Mutations in a minibinder designed against regulatory protein RecX

The target is regulatory protein RecX, with the sequence: MPMKRRPGPDDPAKPKRSAYDKALGLLARREHSRKELKTKLRQGGYEGEETTDAIDRLGEQHYQDDDRFAEVLLRSRISQGYGPMRLRVELKSHGLADARIRELMDEAEVDWDASAAAQLRRRYGGAGTSDPAERNRRAQFLLRRGFAAATVRRVTHADVDEAADDIS

The starting design is a 68-residue minibinder with the sequence: GLTKKEIKAIERYLKQQEFYLKKIKKLEKEIKKGKDKDYYQNKINDAKIDYNVVATQLNEYLEEIKKQ

In silico complex, binder last:
């Protein structure tokens, strides 16, 4: 189905808003990156030049801003308990340059060991464990959330290389 | 050459990547069936992020064992 959304021979396209009005509506709901808006407008059937012009105009008006988007995303993912590898990959997928990602991450001043430990308390409670199997389960959880191996070793006391085997 | 332990670790990373690739293909099939595109596209985007996290972990591991 659709095929995505290609109208059939006898299915006239419904009237739709301009690319600018469509993108403004998306931004009214939440921040979007330039790349995210471009993808959504193309999926909505807008031509590339109309899409580019709309997003450029919204940027000039400060309704769209990749830095503001990235700051909001970063805070949201940290509060959800994601680690730095997930954050960097996700920000890069939105088109931010590596140098800018480093600046944003440095400015956030996150204590990743504390963040990982907080995730363990949230998921497993405050009690530690000496059981190697439980340490490995906790390590796998943190690795899946994108924490670095060194952080995971420090907060779980697991052998991270042996812990990486259980994803289903 | 690579040790048996190193080969096993690499195979685990590759298996994790294969899991996310299969997940993405399954979700894309749901979109082709006409299911809720926004819902499934969001899940595809998350799975692509997860795939790339594993790819980063594998690359860092390969660089680490090159030093030894």
């Amino acid at each position: 189905m659709p095929m995505k959304r290609r109208p059939g021979p006898d299915d006239p396209a419904k009237p739709k808003r301009s690319a600018y009005d469509k993108a403004l509506g998306l931004l009214a709901r939440r921040e979007h990156s330039r790349k995210e808006l471009k993808t959504k407008l193309r999926q909505g059937g807008y031509e590339g030049e109309e899409t580019t012009d709309a997003i450029d105009r919204l940027g000039e008006q400060h309704y769209q801003d990749d830095d503001r988007f990235a700051e909001v995303l970063l805070r949201s993912r940290i509060s959800q308990g994601y680690g730095p590898m997930r954050l960097r990959v996700e920000l890069k997928s939105h088109g931010l340059a590596d140098a800018r990602i480093r600046e944003l991450m440095d400015e956030a001043e996150v204590d990743w060991d504390a963040s990982a430990a907080a995730q363990l308390r949230r998921r497993y409670g405050g009690a530690g464990t000496s059981d190697p199997a439980e340490r490995n389960r906790r390590a796998q959880f943190l690795l899946r959330r994108g924490f670095a191996a060194a952080t995971v070793r420090r907060v779980t006391h697991a052998d991270v290389d042996e812990a990486a085997d259980d994803i289903s | 050459g690579l040790t048996k332990k190193e080969i096993k670790a690499i195979e685990r990373y590759l298996k994790q990547q294969e899991f996310y690739l299969k997940k993405i293909k399954k979700l894309e099939k749901e979109i082709k069936k006409g299911k809720d595109k926004d819902y499934y596209q969001n899940k595809i985007n998350d799975a692509k992020i997860d795939y790339n996290v594993v790819a980063t972990q594998l690359n860092e591991y390969l660089e680490e064992i090159k030093k030894q």

All structures here come from modelling, and every effect on binding is a prediction drawn from those modelled interfaces, not a measurement.

The first variant combines K33M and V53I. In the starting design, K33 on the binder's first helix has no lasting contact with the target, while V53 on the second helix rests against target M85, R86 and V89. The pair is predicted to weaken binding, so the starting design remains the running best. The variant cannot be placed reliably on the target. Isoleucine may be too large for the space that valine fills, but its effect cannot be separated from that of K33M.

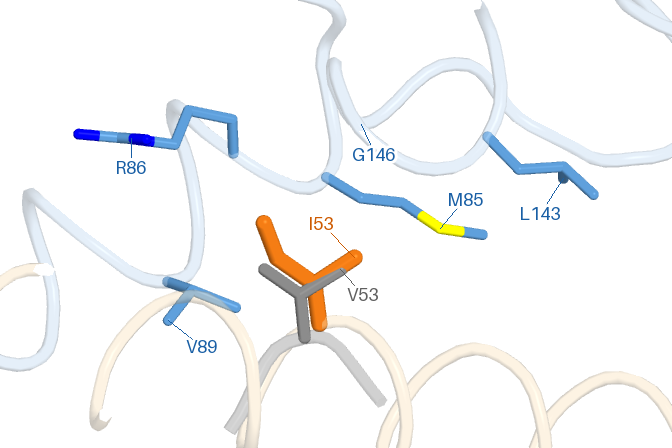
V53I beside target M85, R86 and V89, with the old side chain in gray, the new one in orange and target residues in blue. Only one of the repeated predictions is pictured each time, with dashes for its possible hydrogen bonds; the text follows the consensus of the predictions, so the two can differ.

I49R and V53W come next, both on the second helix. Binder I49 lies against target R86, V89 and E90, adjoining the surface that V53 covers. Together these mutations are expected to hurt, and they are dropped. No dependable binding position emerges. Added bulk or a positive charge near target R86 could each disturb the fit of two compact hydrophobic residues.

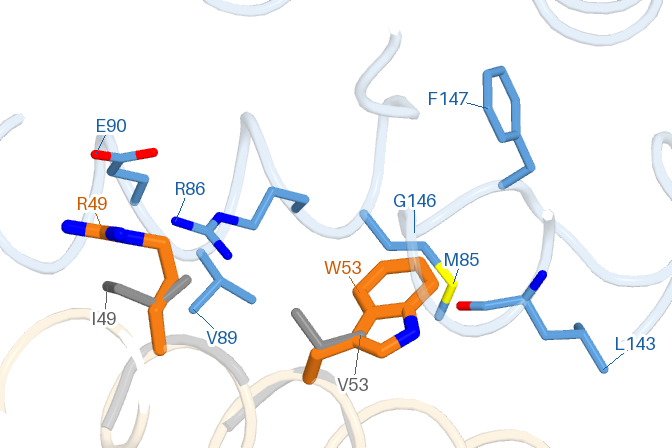
V53W and I49R, overlaid on the earlier design's pose, with target M85, R86, V89 and E90.

R12K alters a first-helix arginine that hydrogen-bonds to the backbone of target D161 and leans on D165. Predicted binding is essentially unchanged, and R12 stays. The lysine only grazes target Q140, V160, D161, A163 and D165. Keeping a positive charge beside this acidic stretch may make up for the looser contact.

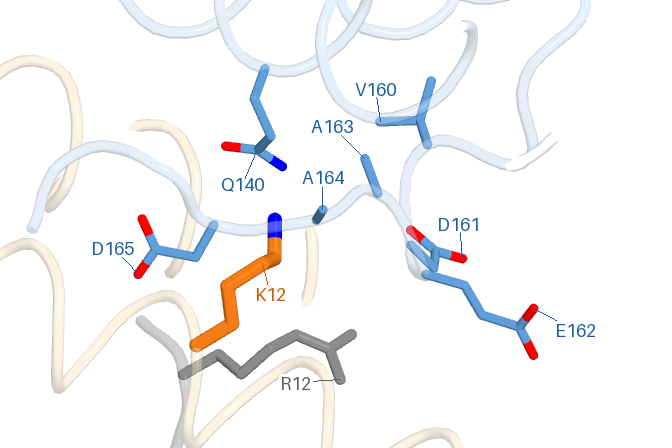
R12K with the target stretch from V160 to D165 and nearby Q140.

Another variant pairs K33Y, at a position with no regular target partner, with I49W, which replaces the isoleucine lying on target R86, V89 and E90. This is predicted to weaken binding and is not kept. The modelled placement becomes uncertain. Tryptophan may crowd the target helix, although the tyrosine could also contribute.

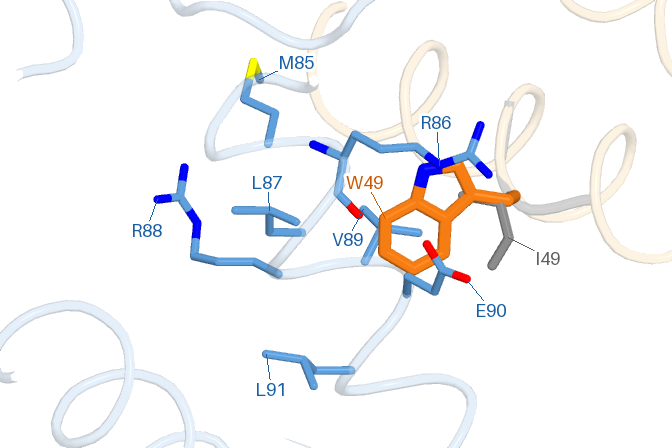
I49W, overlaid on the earlier design's pose, beside target residues M85 to L91.

Y61R changes a tyrosine late in the second helix that only brushes target D161. The mutation is expected to help, and this variant becomes the running best. R61 lies against D161 and forms a salt bridge with it, while binder A9 gains contact with D161 and binder Y13 with target A164. A long, positively charged side chain probably turns a marginal contact into an anchor, which may also settle the first helix against the acidic stretch.

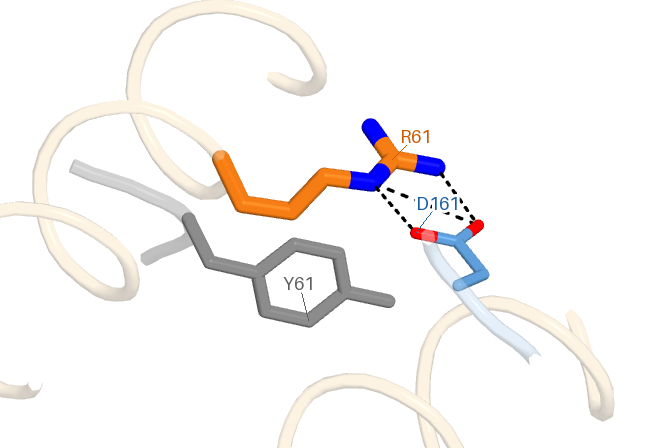
Y61R next to target D161.

On this background, D50N and R61L are tried together. Binder D50 forms a salt bridge with target R86, and R61 forms the one with D161. A large loss of binding is predicted, and both original residues stay. The model finds no convincing arrangement for the complex. Removing charge pairs from separate parts of the interface is a plausible cause, though the share of each is unknown.

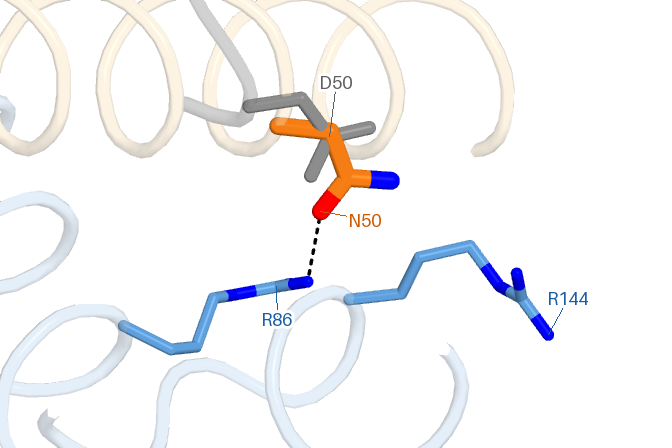
D50N with target R86 and R144.

K5F replaces a lysine near the start of the first helix that forms a salt bridge with target D159. It is expected to hurt, leaving the running best as it is. The phenylalanine makes no persistent contact with the target. An aromatic ring apparently offers this acidic site nothing in exchange for the lost charge pair.

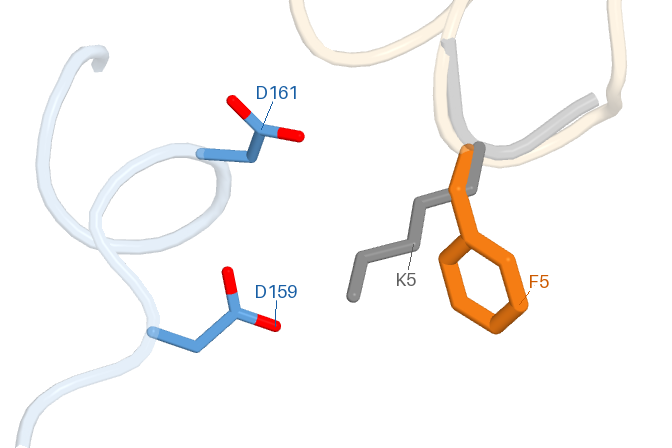
K5F near target D159 and D161.

R61D reverses the charge of the binder residue paired with target D161. Binding is predicted to weaken sharply, so the arginine is retained. The binder no longer takes up a well-defined position. Aspartate probably does more harm than removing the salt bridge, since it also brings a negative charge toward D161.

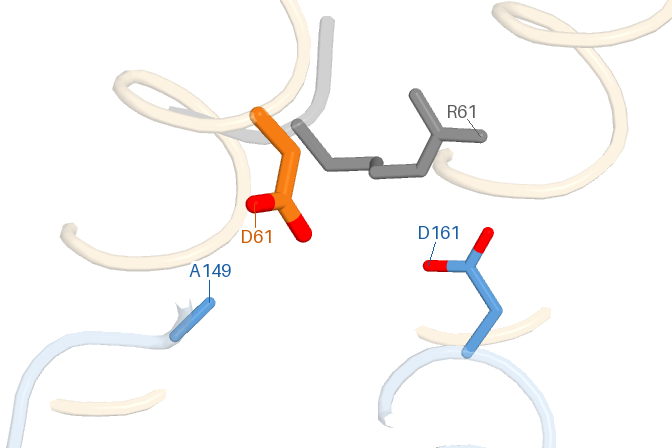
R61D with target A149 and D161.

Y20I is then combined with R61N. Binder Y20, on the first helix, rests on target I167, and R61 holds its salt bridge with D161. The combination is expected to hurt badly and is discarded. Its placement on the target is unreliable. Asparagine is short and neutral, but the design holds together with a neutral tyrosine at position 61, so lost charge may be only part of the explanation. Lost reach, or the smaller side chain at position 20, could also matter.

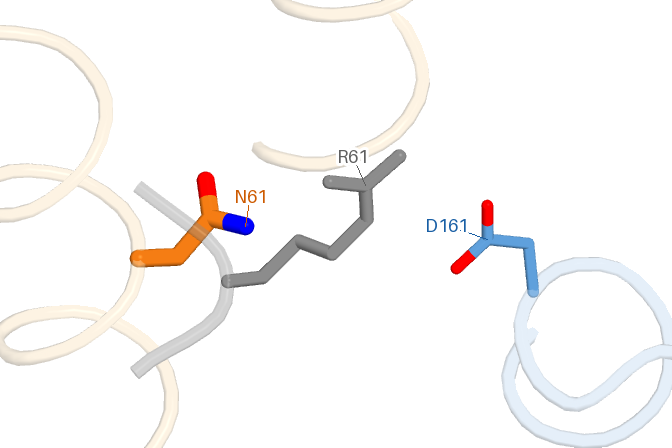
R61N beside target D161.

I49K, on its own, replaces the isoleucine that covers target R86, V89 and E90. The prediction is for much weaker binding, and I49 stays. No trustworthy complex is obtained. Although lysine might in principle pair with E90, it gives up a branched hydrophobic surface against V89 and adds positive charge near R86. With the earlier arginine and tryptophan variants, this suggests that position 49 suits a nonpolar side chain of moderate size.

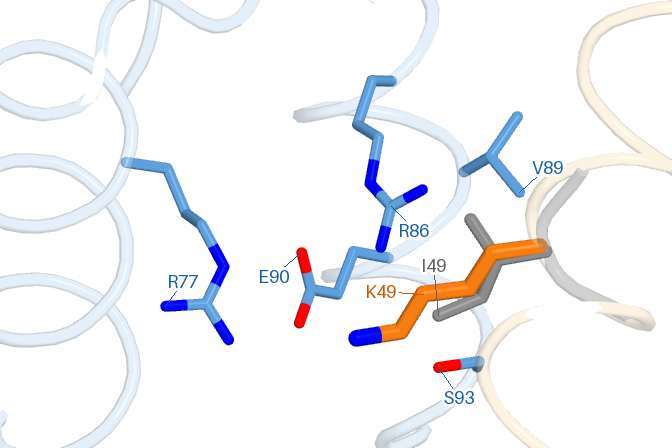
I49K, overlaid on the earlier design's pose, with target R77, R86, V89, E90 and S93.

R12H and Y13I alter neighbors on the first helix. In the running best, R12 hydrogen-bonds to the backbone of target D161, lies along E162, A164 and D165, and forms a salt bridge with D165; Y13 touches A164. These mutations are predicted to weaken binding greatly and are not carried forward. The model cannot settle on a bound position. Histidine lacks the length and dependable charge shared by arginine and lysine, which may explain the contrast with R12K, but the loss of the Y13 ring is an alternative explanation.

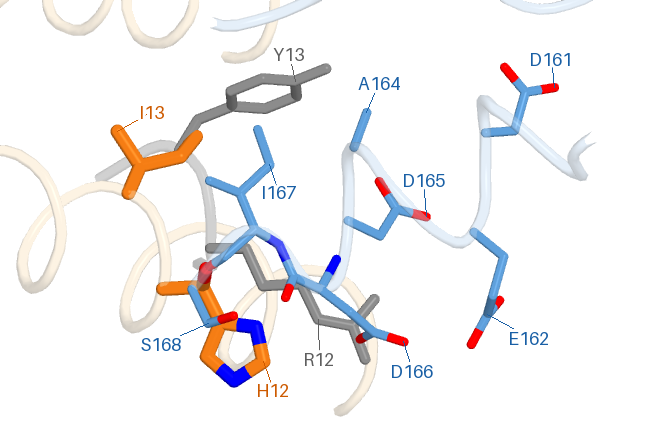
R12H and Y13I along target residues D161, E162 and A164 to S168.

The next variant carries D50K and E60D. Binder D50 pairs with target R86, and E60, farther along the second helix, lies against M85. The expected harm is large, and the running best stands. Again the docking is uncertain. Lysine would face a like charge on R86, making it the more obvious suspect, although shortening E60 is not tested separately.

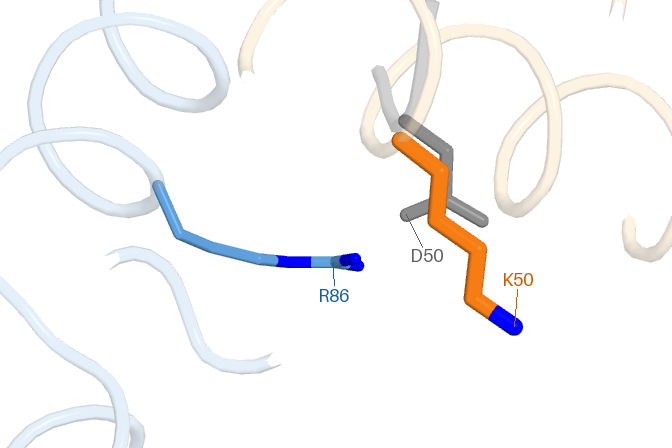
D50K, overlaid on the earlier design's pose, with target R86.

T56L changes a second-helix threonine in contact with target M85. This is predicted to strengthen binding, and it joins Y61R in a new running best. Leucine reaches both M85 and V89, probably extending the hydrophobic contact made by binder I49 and V53. It also generally suits a helix better than threonine does. The gain comes even though binder R12 and Y13 lose contact with target A164 and R61 moves close to the like-charged target R153.

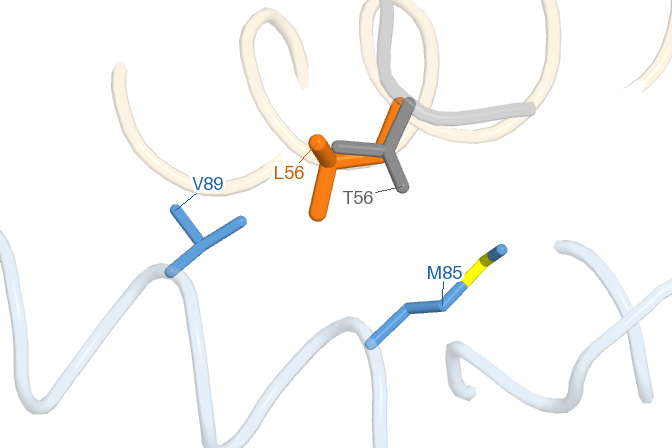
T56L with target M85 and V89.

Q17M and I31F both fall on the first helix, at positions with no consistent target contact. The pair is expected to help, and both mutations enter the running best. M17 still has no regular partner, and F31 only skims target Q43. Elsewhere, binder R12 gains salt bridges with target E162 and D165, and Y13 returns to A164. The mutated residues' own contacts do not explain the gain. A subtle change in how the helices sit is possible, and neither mutation can be credited alone.

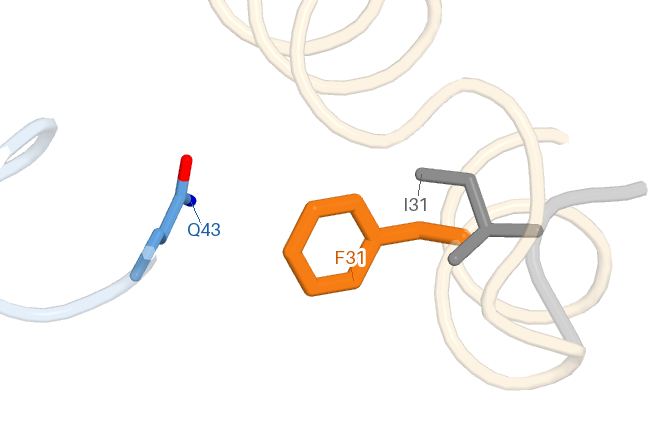
I31F near target Q43.

K5F is next tried together with R12Q. Binder K5 now pairs with target D159 and touches D161, while R12 has its backbone hydrogen bond to D161, contact with A164 and salt bridges with E162 and D165. Weaker binding is predicted, so neither mutation is kept. F5 makes only glancing contact with D161 and E162, and Q12 rests on D165 without a salt bridge. The loss of positive charge along the acidic stretch is the likely reason, but K5F is already expected to hurt alone, so the cost of R12Q is unclear.

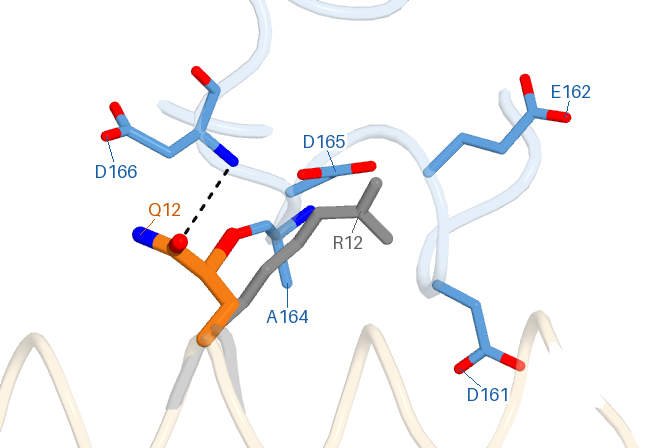
R12Q with target D161, E162, A164, D165 and D166.

E60N replaces the binder glutamate lying against target M85. It is expected neither to help nor to hurt appreciably, and E60 stays. Asparagine keeps only a faint contact with M85, suggesting that neither the charge nor the full length of this side chain contributes much.

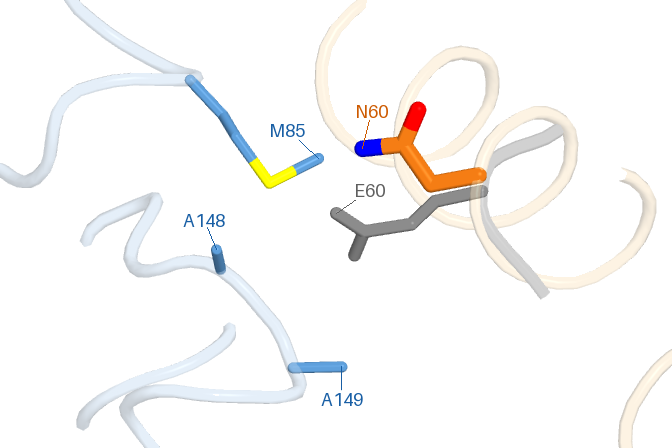
E60N with target M85, A148 and A149.

N42D adds a negative charge early in the second helix, where asparagine has no stable target contact. The prediction shows no real change in binding, and the running best is unaltered. D42 just reaches target K40, while binder R12 loses its salt bridge with E162. The new contact is probably too marginal to give a net benefit.

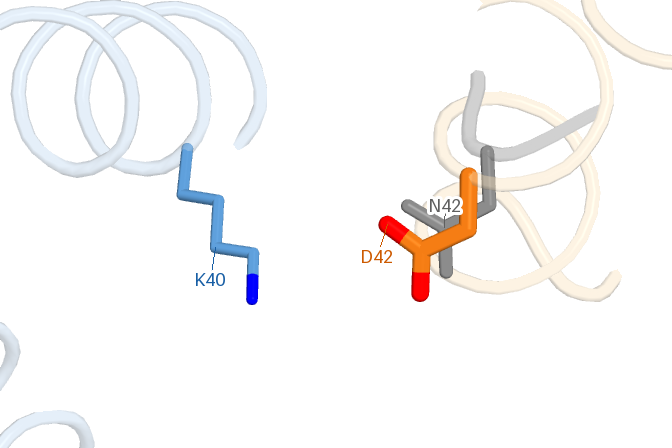
N42D near target K40.

N42D and E60N are then combined, replacing the asparagine that has no steady partner and the glutamate that touches target M85. Predicted binding stays about level, and the pair is not adopted. D42 now forms salt bridges with target R30 and K40, though it sits near the like-charged E36, and N60 hardly meets M85. Binder D38 gains a salt bridge with target K22. Against this, binder D46 approaches target E90, binder Q41 loses its hydrogen bond to target Q43, and binder N52 loses contact with V89. These gains and losses may simply cancel.

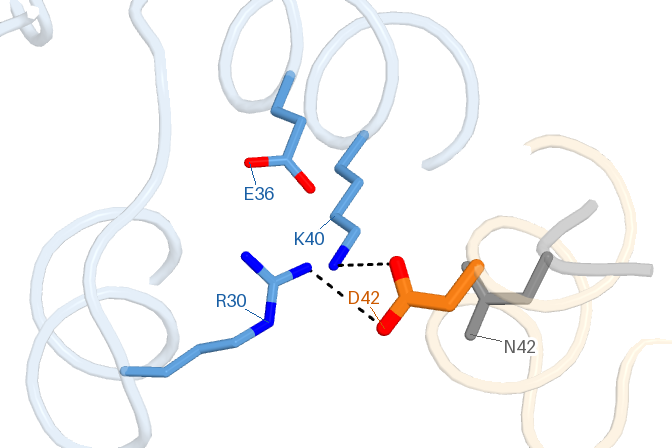
N42D in the combined variant, with target R30, E36 and K40.

The best design overall carries Q17M, I31F, T56L and Y61R. It is predicted to bind far more strongly than the starting design, with a confidently modelled interface. Its sequence is: GLTKKEIKAIERYLKQMEFYLKKIKKLEKEFKKGKDKDYYQNKINDAKIDYNVVALQLNERLEEIKKQ

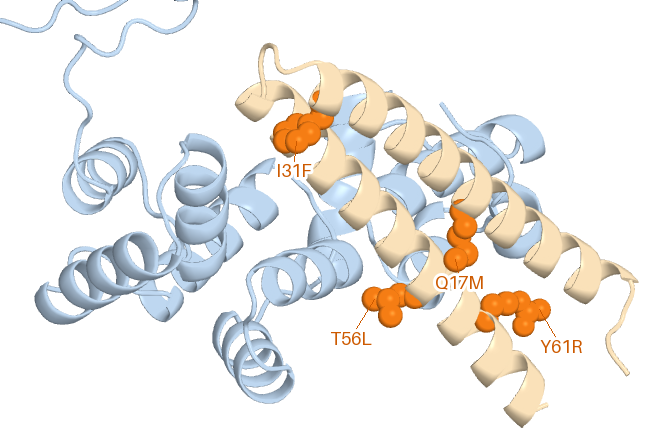
The whole final complex, with the target in pale blue, the binder in pale orange and the side chains that differ from the start as orange spheres.

On the target helix bearing M85, R86 and V89, the predictions favor aliphatic side chains of moderate size: binder I49, V53 and L56, the last resting mainly on V89 in the final model. Beside them, acidic binder D46 and D50 pair with R86, and Q57 touches M85 and hydrogen-bonds to the backbone of target L143. Lysine at position 49 is strongly disfavored. Larger residues at 49 or 53 and loss of the acid at 50 also look unfavorable, though these appear only alongside other mutations.

Along the target's acidic stretch from D159 to D165, the predictions favor long, positively charged side chains: lysine at binder position 5, arginine or lysine at 12, and arginine at 61, with nearby binder E64 pairing with target R153. Aromatic binder Y13 and F19 add contact with target A164 and I167. An acid at 61 and phenylalanine at 5 are best avoided. Positions 42 and 60 tolerate the polar exchanges N42D and E60N, but extra salt bridges around position 42 bring no predicted gain when other contacts are lost.